# Mutating a nanobody against a DUF4296 protein

Our target is the DUF4296 domain-containing protein from Rubricoccus marinus.

Target sequence: MKTPLALSTMLLLAACGESPEASGEEGAVPTDTTLAIILADLHLADARAETTGEPLDSLRALAFAHHGTDSVAVERRLREHSEQPEDVSALFGAVQDILRRPTTQTP

Starting nanobody, numbered sequentially along its chain: QVQLQESGGGLVEAGGSLRLSCLGSGLLLLLLDMGWFRQAPGKEREFVASISPFTGDTNYADSVKGRFTISRDNAKNTVYLQMSSLKPEDTAVYYCAGQRFSSRRVWGQGTQVTVSS

Predicted structure:
Amino acid sequence: MKTPLALSTMLLLAACGESPEASGEEGAVPTDTTLAIILADLHLADARAETTGEPLDSLRALAFAHHGTDSVAVERRLREHSEQPEDVSALFGAVQDILRRPTTQTP
Amino acid sequence: QVQLQESGGGLVEAGGSLRLSCLGSGLLLLLLDMGWFRQAPGKEREFVASISPFTGDTNYADSVKGRFTISRDNAKNTVYLQMSSLKPEDTAVYYCAGQRFSSRRVWGQGTQVTVSS
């Protein structure tokens, strides 16, 4: 078990003994679930284009329109998250969870 | 920005094996549809293999099915192409590519594979 020096106390970070994890908020970073849903829908659009031969750009456009966004905005948000590996890991996992759900009809 | 760097190319005897690696800078690589393409002298660049993000679904050109395997190691931010049963006609510059969310792909510089008899 790790130390209980609880990083809930931002204070103790003044100590020179750096440890927890600094990483000590592992899992504490809020997951961008809205972006995860957008990415999952874009993935499904790509899979549908591959399977059916429908135009990829048309299927992506429908997904973007549904979410009120565009490729520039999505890539900007991804770039922002890419500066923090924990954000990217959480986002990746969230997308996987969405894609594995057999009952994705529930919003 | 995502940048791609291929490695592992070289000279190999017919019937031999070689593994290409594509290292991405940035974690965004694991979020992208990734692929390998090749271009032999005097020919157009052709698709070789691809791997989807999240689910890991793969696709292969008919000319390489059963001989080449694409894989991904997200912890190393790397995509691989394992090539087996190599033939002289596999001689080409091999390129790694990533599919952005716009229609644009990002490309590596390429690595030469030469298969001798």
């Amino acid at each position: 078990m790790k130390t209980p020096l609880a990083l809930s106390t931002m204070l103790l970070l003044a100590a020179c003994g750096e440890s927890p994890e600094a990483s000590g908020e592992e899992g504490a970073v809020p997951t961008d679930t809205t972006l995860a849903i957008i990415l999952a829908d874009l993935h499904l659009a790509d899979a549908r284009a591959e399977t059916t031969g429908e135009p990829l750009d048309s299927l992506r456009a429908l997904a973007f329109a549904h979410h009120g966004t565009d490729s520039v905005a999505v890539e900007r948000r991804l770039r922002e998250h890419s500066e923090q590996p924990e954000d990217v890991s959480a986002l990746f996992g969230a997308v996987q969870d969405i894609l594995r759900r057999p009952t994705t009809q529930t919003p | 920005q995502v940048q791609l760097q291929e490695s592992g190319g070289g000279l190999v005897e017919a019937g031999g094996s070689l593994r290409l690696s594509c290292l991405g800078s940035g974690l965004l690589l694991l979020l992208l549809d990734m692929g390998w393409f090749r271009q032999a002298p005097g020919k157009e660049r052709e698709f070789v293999a691809s791997i989807s993000p999240f689910t890991g679904d793969t696709n292969y050109a008919d000319s390489v099915k059963g001989r080449f395997t694409i894989s991904r190691d997200n912890a190393k931010n790397t995509v691989y192409l394992q090539m087996s049963s190599l033939k002289p006609e596999d001689t080409a510059v091999y390129y790694c590519a990533g599919q952005r969310f716009s229609s644009r792909r990002v490309w590596g510089q390429g690595t030469q594979v030469t298969v001798s008899s």

Every structure and binding outcome here is a prediction, with no experimental measurement behind it.

1. We begin with F101Y+S102N. Predicted binding is greatly diminished. In the binder's CDR3, Phe101 rests against target Leu39, Leu42, Glu75 and Leu78, and both it and Ser102 form backbone hydrogen bonds with Glu75. The variant cannot be placed reliably on the target. A tyrosine hydroxyl may be unwelcome among those leucines, but we cannot separate its effect from the asparagine's.

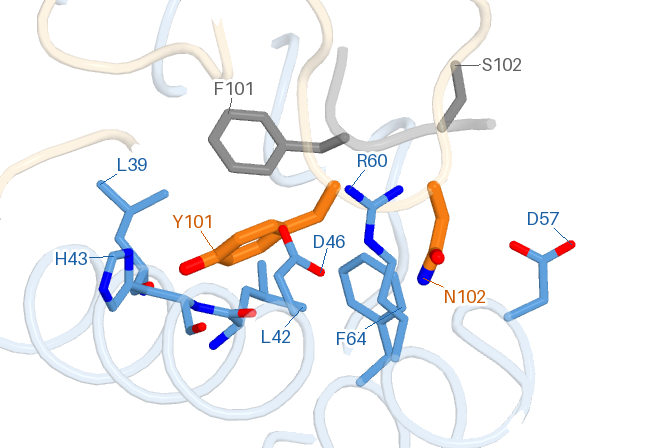
F101Y+S102N laid onto the incumbent's pose near target Leu39 and Leu42, with old side chains gray, new ones orange and target residues blue. Only one of the repeated predictions is pictured each time, with dashes for its possible hydrogen bonds; the text follows the consensus of the predictions, so the two can differ.

2. With F54L+T55N, modelled binding weakens sharply. Binder Phe54, in CDR2, lies against target His43, Phe92, Val95 and Leu99, with a backbone hydrogen bond to Gln96, while its neighbour Thr55 only grazes the target. No dependable complex emerges after the mutations. Leucine keeps the hydrophobic character but may not cover this surface as a flat ring does.

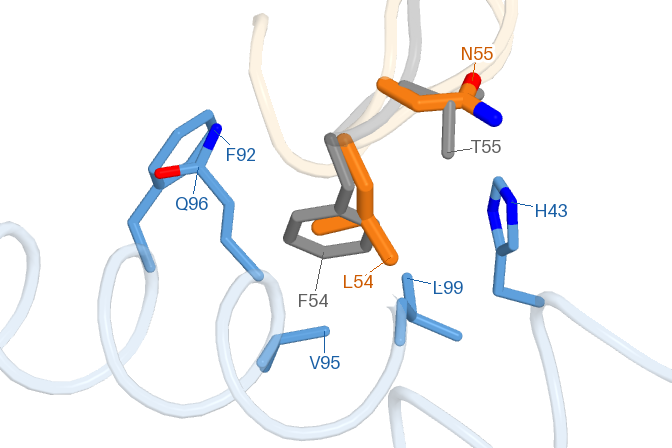
F54L+T55N overlaid on the incumbent's pose beside target His43, Phe92 and Leu99.

3. With L30I+F101P, the binder is expected to bind far less tightly. Its Leu30, in CDR1, ordinarily touches target Val88 and Phe92, but the variant's contacts are uncertain. Proline at 101 removes both the aromatic ring and a backbone hydrogen bond donor, a plausible cost, although Ile30 may contribute.

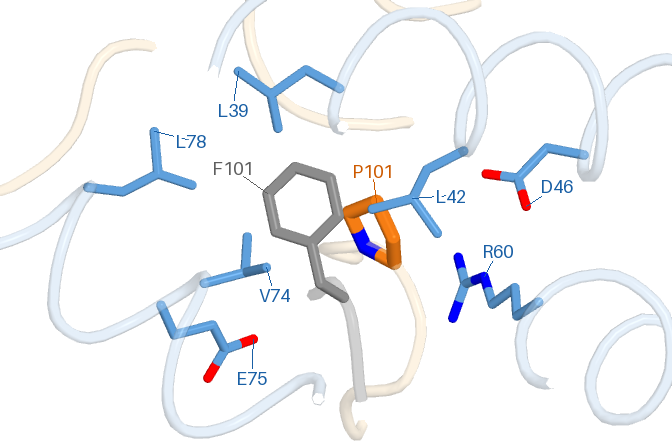
F101P on the incumbent's pose, with target Leu39, Leu42, Glu75 and Leu78.

4. A note on R100H+S102H: it greatly weakens predicted affinity. In the incumbent, Arg100 forms a salt bridge with target Glu75, beside Ser102's backbone hydrogen bond. The histidines yield no trustworthy arrangement, so the contacts cannot tell us which mutation matters.

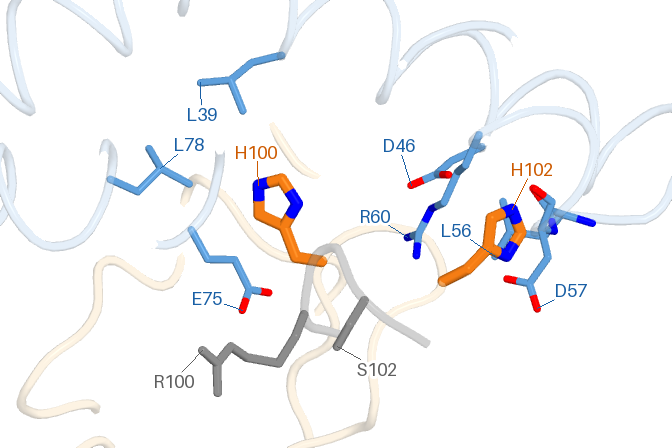
R100H+S102H on the incumbent's pose, near target Asp57, Arg60 and Glu75.

5. When L28I+L30M is introduced into the incumbent, computed binding is weakened. Binder Leu28 touches target Leu78 and Ser82; isoleucine keeps Ser82 but trades Leu78 for Val88. Met30 retains the leucine's partners. Elsewhere, binder Leu27 leaves target Pro85, and binder Phe101 gains target Phe64. These side chains all remain hydrophobic, so shape seems to matter in CDR1.

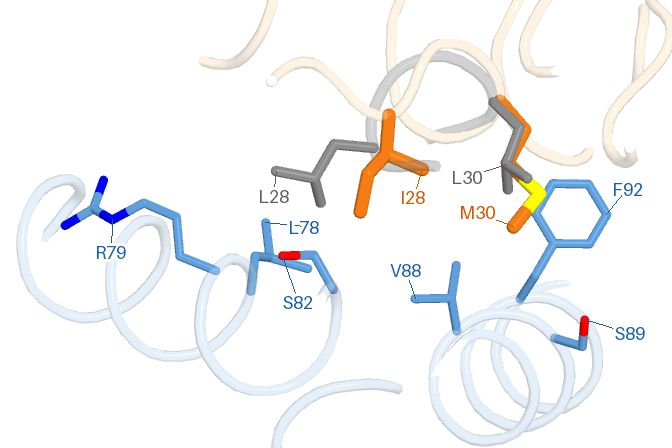
L28I+L30M beside target Leu78, Ser82, Val88 and Phe92.

6. For T55S+R100K, the predicted binding outlook is strongly negative. Serine removes a methyl group where binder Thr55 brushes target His43 and Leu99, and lysine preserves the positive charge that faced target Glu75. Both mutations are conservative, yet the binder finds no convincing position. The contacts do not explain so large a loss.

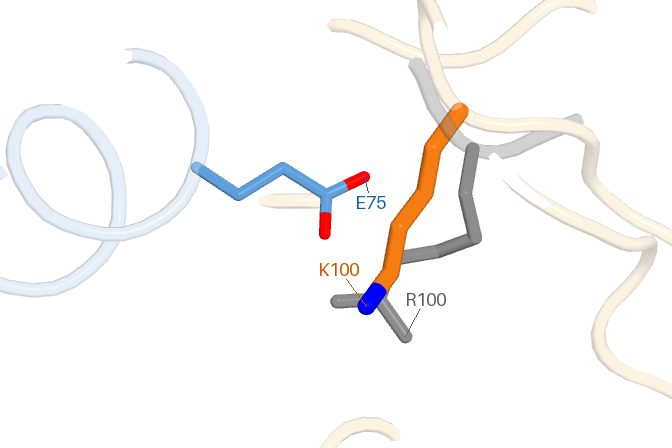
R100K superimposed on the incumbent's pose beside target Glu75.

7. Here we examine L28F+L30M. Predicted binding is diminished. A bulky ring replaces the binder leucine that met target Leu78 and Ser82, and the resulting placement is doubtful. Crowding is possible, but this variant shares Met30 with variant 5, so the methionine could be a liability in both.

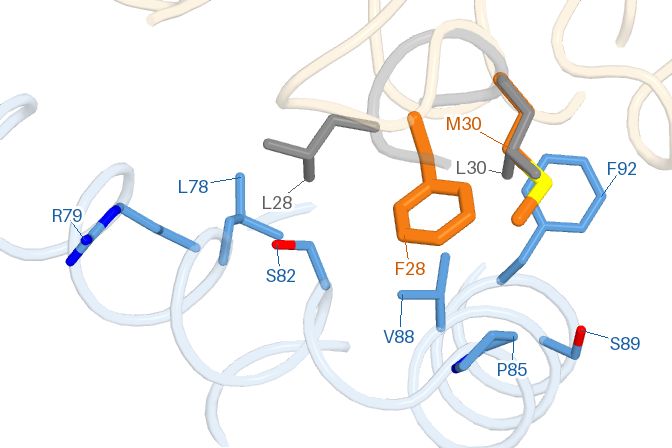
L28F+L30M with target Leu78, Ser82, Val88 and Phe92.

8. With F54A, modelled binding falls steeply. This time binder Phe54 changes alone, and cutting it back to a methyl group leaves no reliable complex. We can infer that its ring, set against target His43, Phe92, Val95 and Leu99, serves as an anchor.

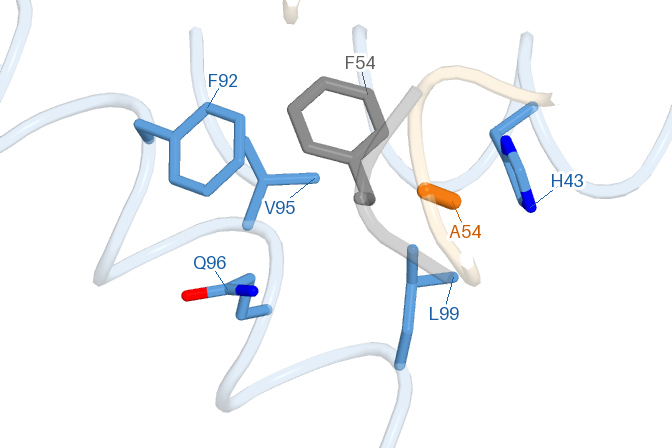
F54A on the incumbent's pose, facing target His43, Phe92, Val95 and Leu99.

9. With L30I+F101R, we expect much looser binding. Arginine brings a charge to where binder Phe101 met the target's leucines, and the new contacts cannot be assigned with confidence. Burying that charge would probably be costly, though Ile30 again prevents a clean attribution.

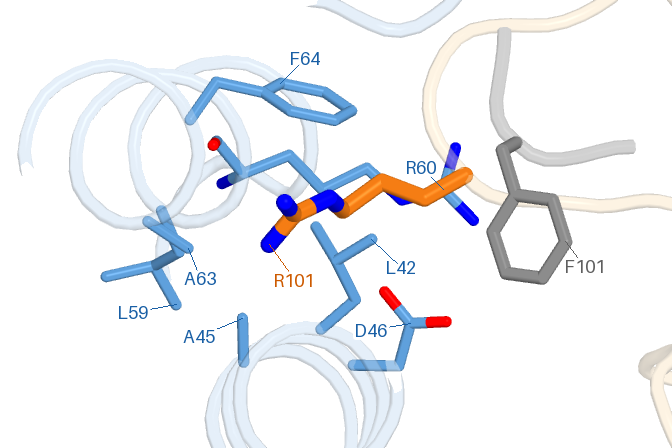
F101R laid onto the incumbent's pose near target Leu42, Asp46, Arg60 and Phe64.

10. Now consider T55Y+F101Y: it lowers predicted affinity severely. Binder position 55 gains a large ring where it only skimmed the target, and position 101 gains a hydroxyl. The binding geometry is unresolved. Both variants containing Tyr101 fare badly, which casts suspicion on the hydroxyl without isolating it.

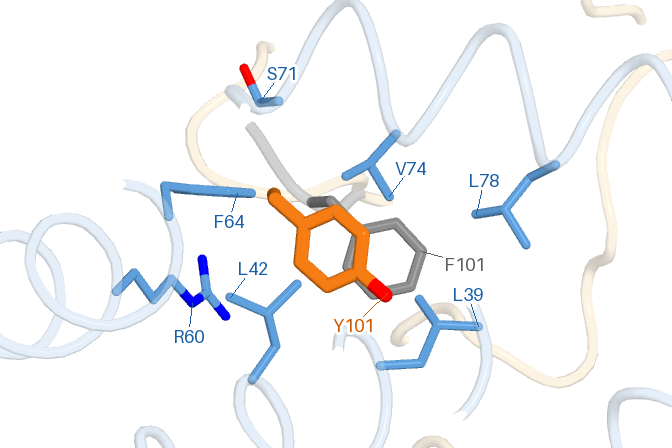
F101Y among target Leu39, Leu42, Phe64 and Leu78.

11. When L30P+R100E enters the incumbent, computed binding is improved, and we carry both mutations forward. Binder Pro30 keeps target Phe92 but lets go of Val88. Binder Glu100 loses the salt bridge, sits near the like charge of target Glu75, and gains a backbone hydrogen bond with target Arg60. That bond, or a stiffer CDR1, may outweigh the repulsion. Neither mutation can take sole credit, but the salt bridge is evidently dispensable in this setting.

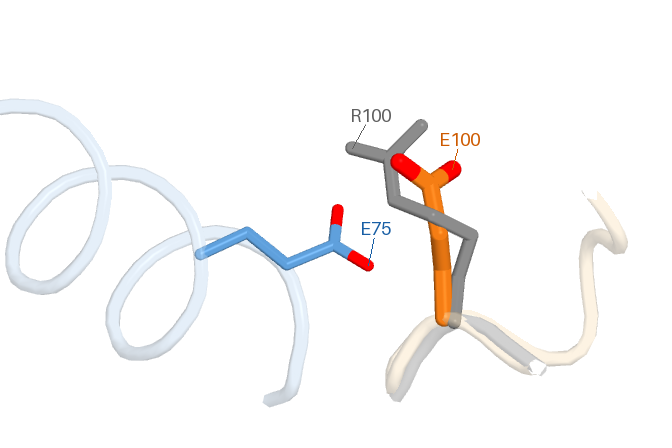
R100E beside target Glu75.

12. For F54T, the modelled outlook is much poorer binding. In the new incumbent, Phe54 keeps its earlier partners and also leans on target Gln96. Threonine gives no credible docking, presumably because a small polar side chain cannot cover this largely hydrophobic patch.

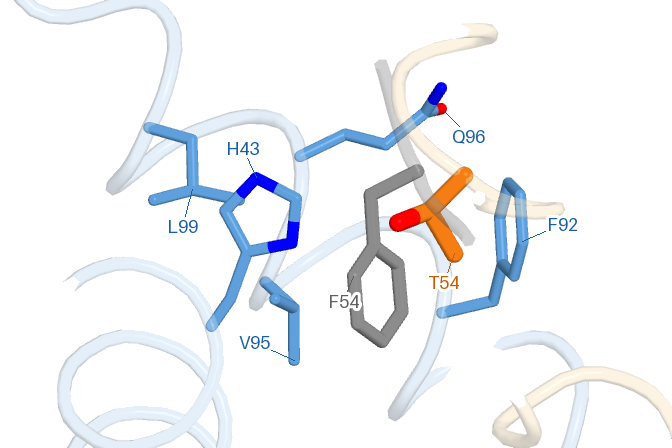
F54T on the incumbent's pose, with target His43, Phe92 and Gln96.

13. Here we examine L27P. Predicted binding is greatly enhanced, and this variant becomes the incumbent. In CDR1, Leu27 was touching target Ser82 and Pro85; proline keeps Ser82 and exchanges Pro85 for Val88. Binder Leu28 now reaches Val88 too. Because proline restricts the backbone, it may hold the loop in a shape that fits this surface.

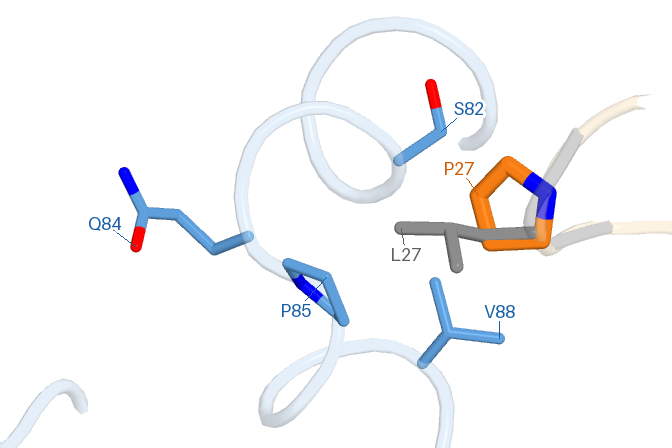
L27P near target Ser82, Pro85 and Val88.

14. With F101A+S102D, computed binding weakens drastically. The binder shifts: these CDR3 residues leave the target's leucines, Arg60 and Glu75, so that Ala101 merely grazes target Val88, Ser89 and Phe92, and Asp102 brushes Ser89. Binder Glu100 loses its bond with Arg60, and binder Phe54 its packing against target Gln96. Removing the ring and adding another acid near Glu75 could both contribute.

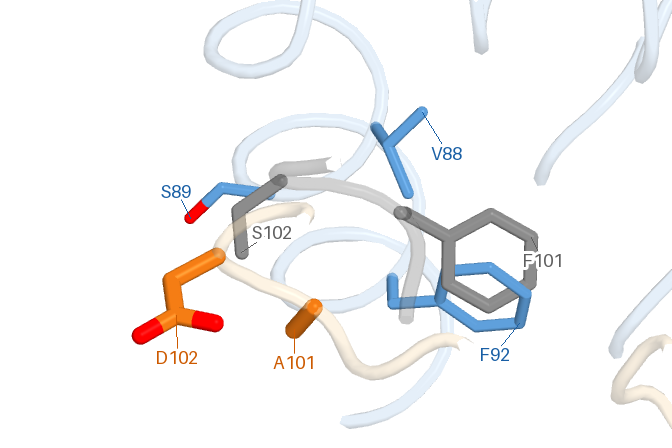
F101A+S102D with the old binder laid onto the new pose, near target Val88, Ser89 and Phe92.

15. With P53N, the binder is expected to hold far less tightly. Its Pro53, in CDR2, makes only glancing contact with target His43. Asparagine forms a hydrogen bond to that histidine, but the one that binder Thr55 makes to it in the incumbent disappears. The proline probably matters for shaping the loop that presents Phe54 and Thr55.

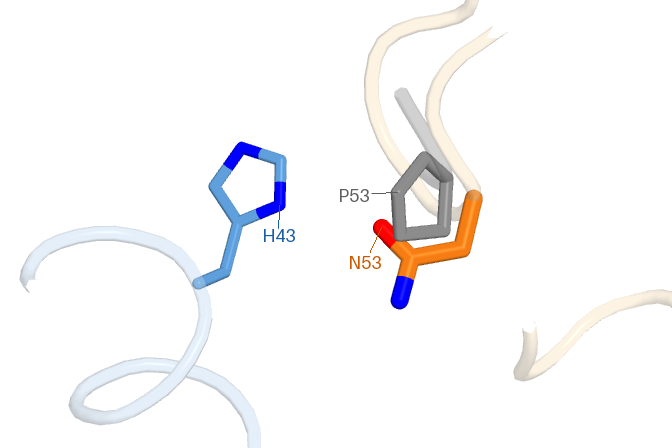
P53N beside target His43.

16. A note on F54N: it sharply reduces predicted affinity. The binder's ring against target Phe92, Val95 and Leu99 gives way to a polar amide, and no well-defined interface remains. Those hydrophobic side chains likely offer asparagine little in return for shedding water.

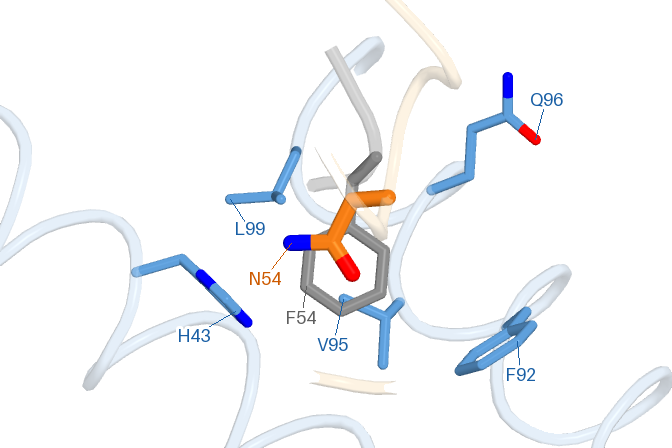
F54N facing target His43, Phe92, Val95 and Leu99.

17. When we introduce F54I+E100L, modelled binding is greatly weakened. Leucine removes the binder's negative charge near target Glu75, while isoleucine removes its ring beside target Phe92. The complex is too uncertain to read. The other mutations at 54 suggest that losing the ring is enough, leaving the effect of Leu100 unknown.

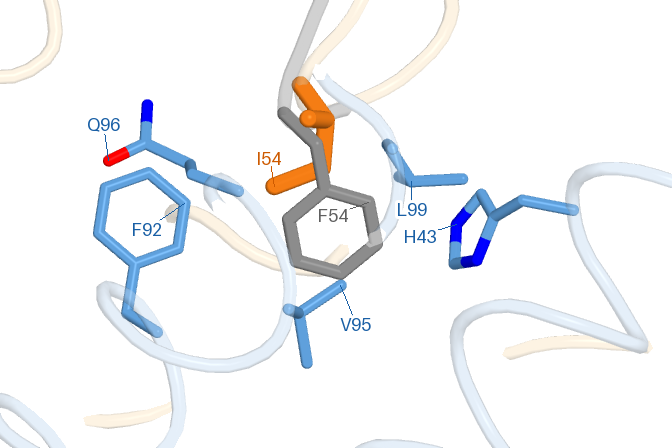
F54I with target His43, Phe92, Val95 and Leu99.

18. For F54V, the computed outlook is strongly unfavorable. Valine is hydrophobic, yet the binder no longer settles reliably against target His43, Phe92 and their neighbours. Since this mutation stands alone, it suggests that the site needs phenylalanine's size and flat shape as well as its nonpolar character.

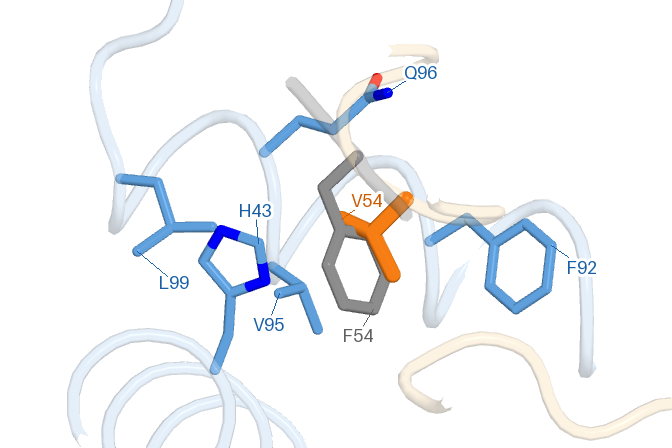
F54V near target His43, Phe92, Val95 and Leu99.

19. Here we examine S102G. Predicted binding is diminished. Binder Ser102 makes both backbone and side-chain hydrogen bonds with target Glu75. Glycine keeps the backbone bond and adds one with target Arg60, but the hydroxyl is gone, and binder Phe101 loses target Leu42. The serine may both hold Glu75 and steady the neighbouring ring.

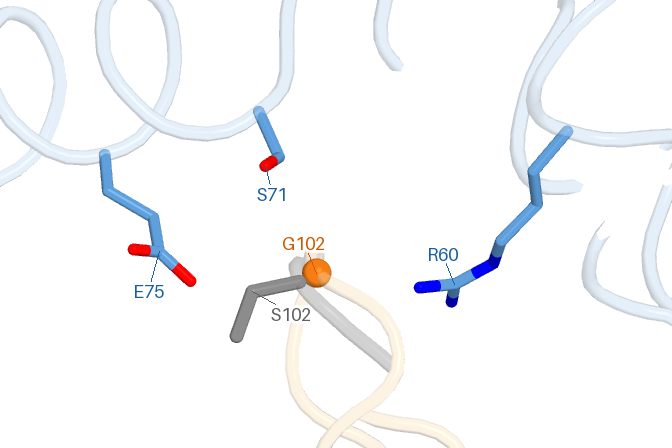
S102G with target Arg60, Ser71 and Glu75.

The best design overall is variant 13, carrying L27P+L30P+R100E. It is predicted to bind far better than the starting nanobody, and its interface is modelled with confidence.

Final sequence: QVQLQESGGGLVEAGGSLRLSCLGSGPLLPLLDMGWFRQAPGKEREFVASISPFTGDTNYADSVKGRFTISRDNAKNTVYLQMSSLKPEDTAVYYCAGQEFSSRRVWGQGTQVTVSS

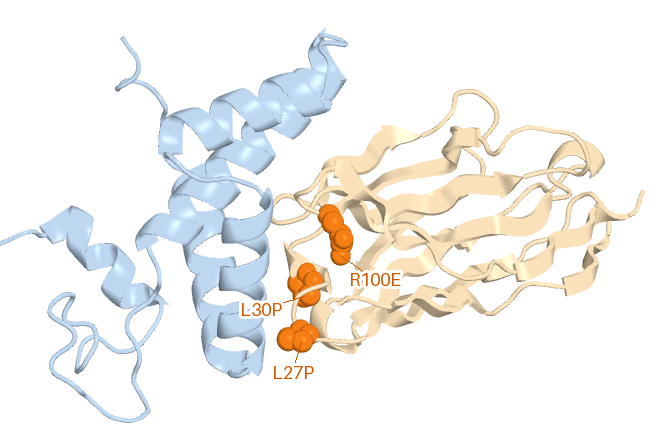
The final complex, with the target pale blue, the binder pale orange and the side chains of L27P+L30P+R100E as orange spheres.

So what does this target want? The predictions favor a phenylalanine on each of two helical patches: binder Phe54 against target His43, Phe92, Val95, Gln96 and Leu99, and binder Phe101 against target Leu39, Leu42, Glu75 and Leu78. The case for Phe54 is firmer, because Phe101 changes only alongside other mutations.

Around these anchors, they favor a nonpolar, probably stiffened CDR1, with Pro27, Leu28, Pro30 and Leu31 covering target Leu78, Ser82, Val88 and Phe92. They also favor keeping binder Pro53, along with the small hydroxyl side chains of Thr55 and Ser102, which bond to target His43 and Glu75 respectively. Binder position 100 needs no positive charge, at least alongside Pro30. The predictions argue against smaller, aliphatic or polar residues at binder position 54, asparagine at 53 and glycine at 102, and, more tentatively, against replacing Phe101 or pairing Met30 with isoleucine or phenylalanine at 28.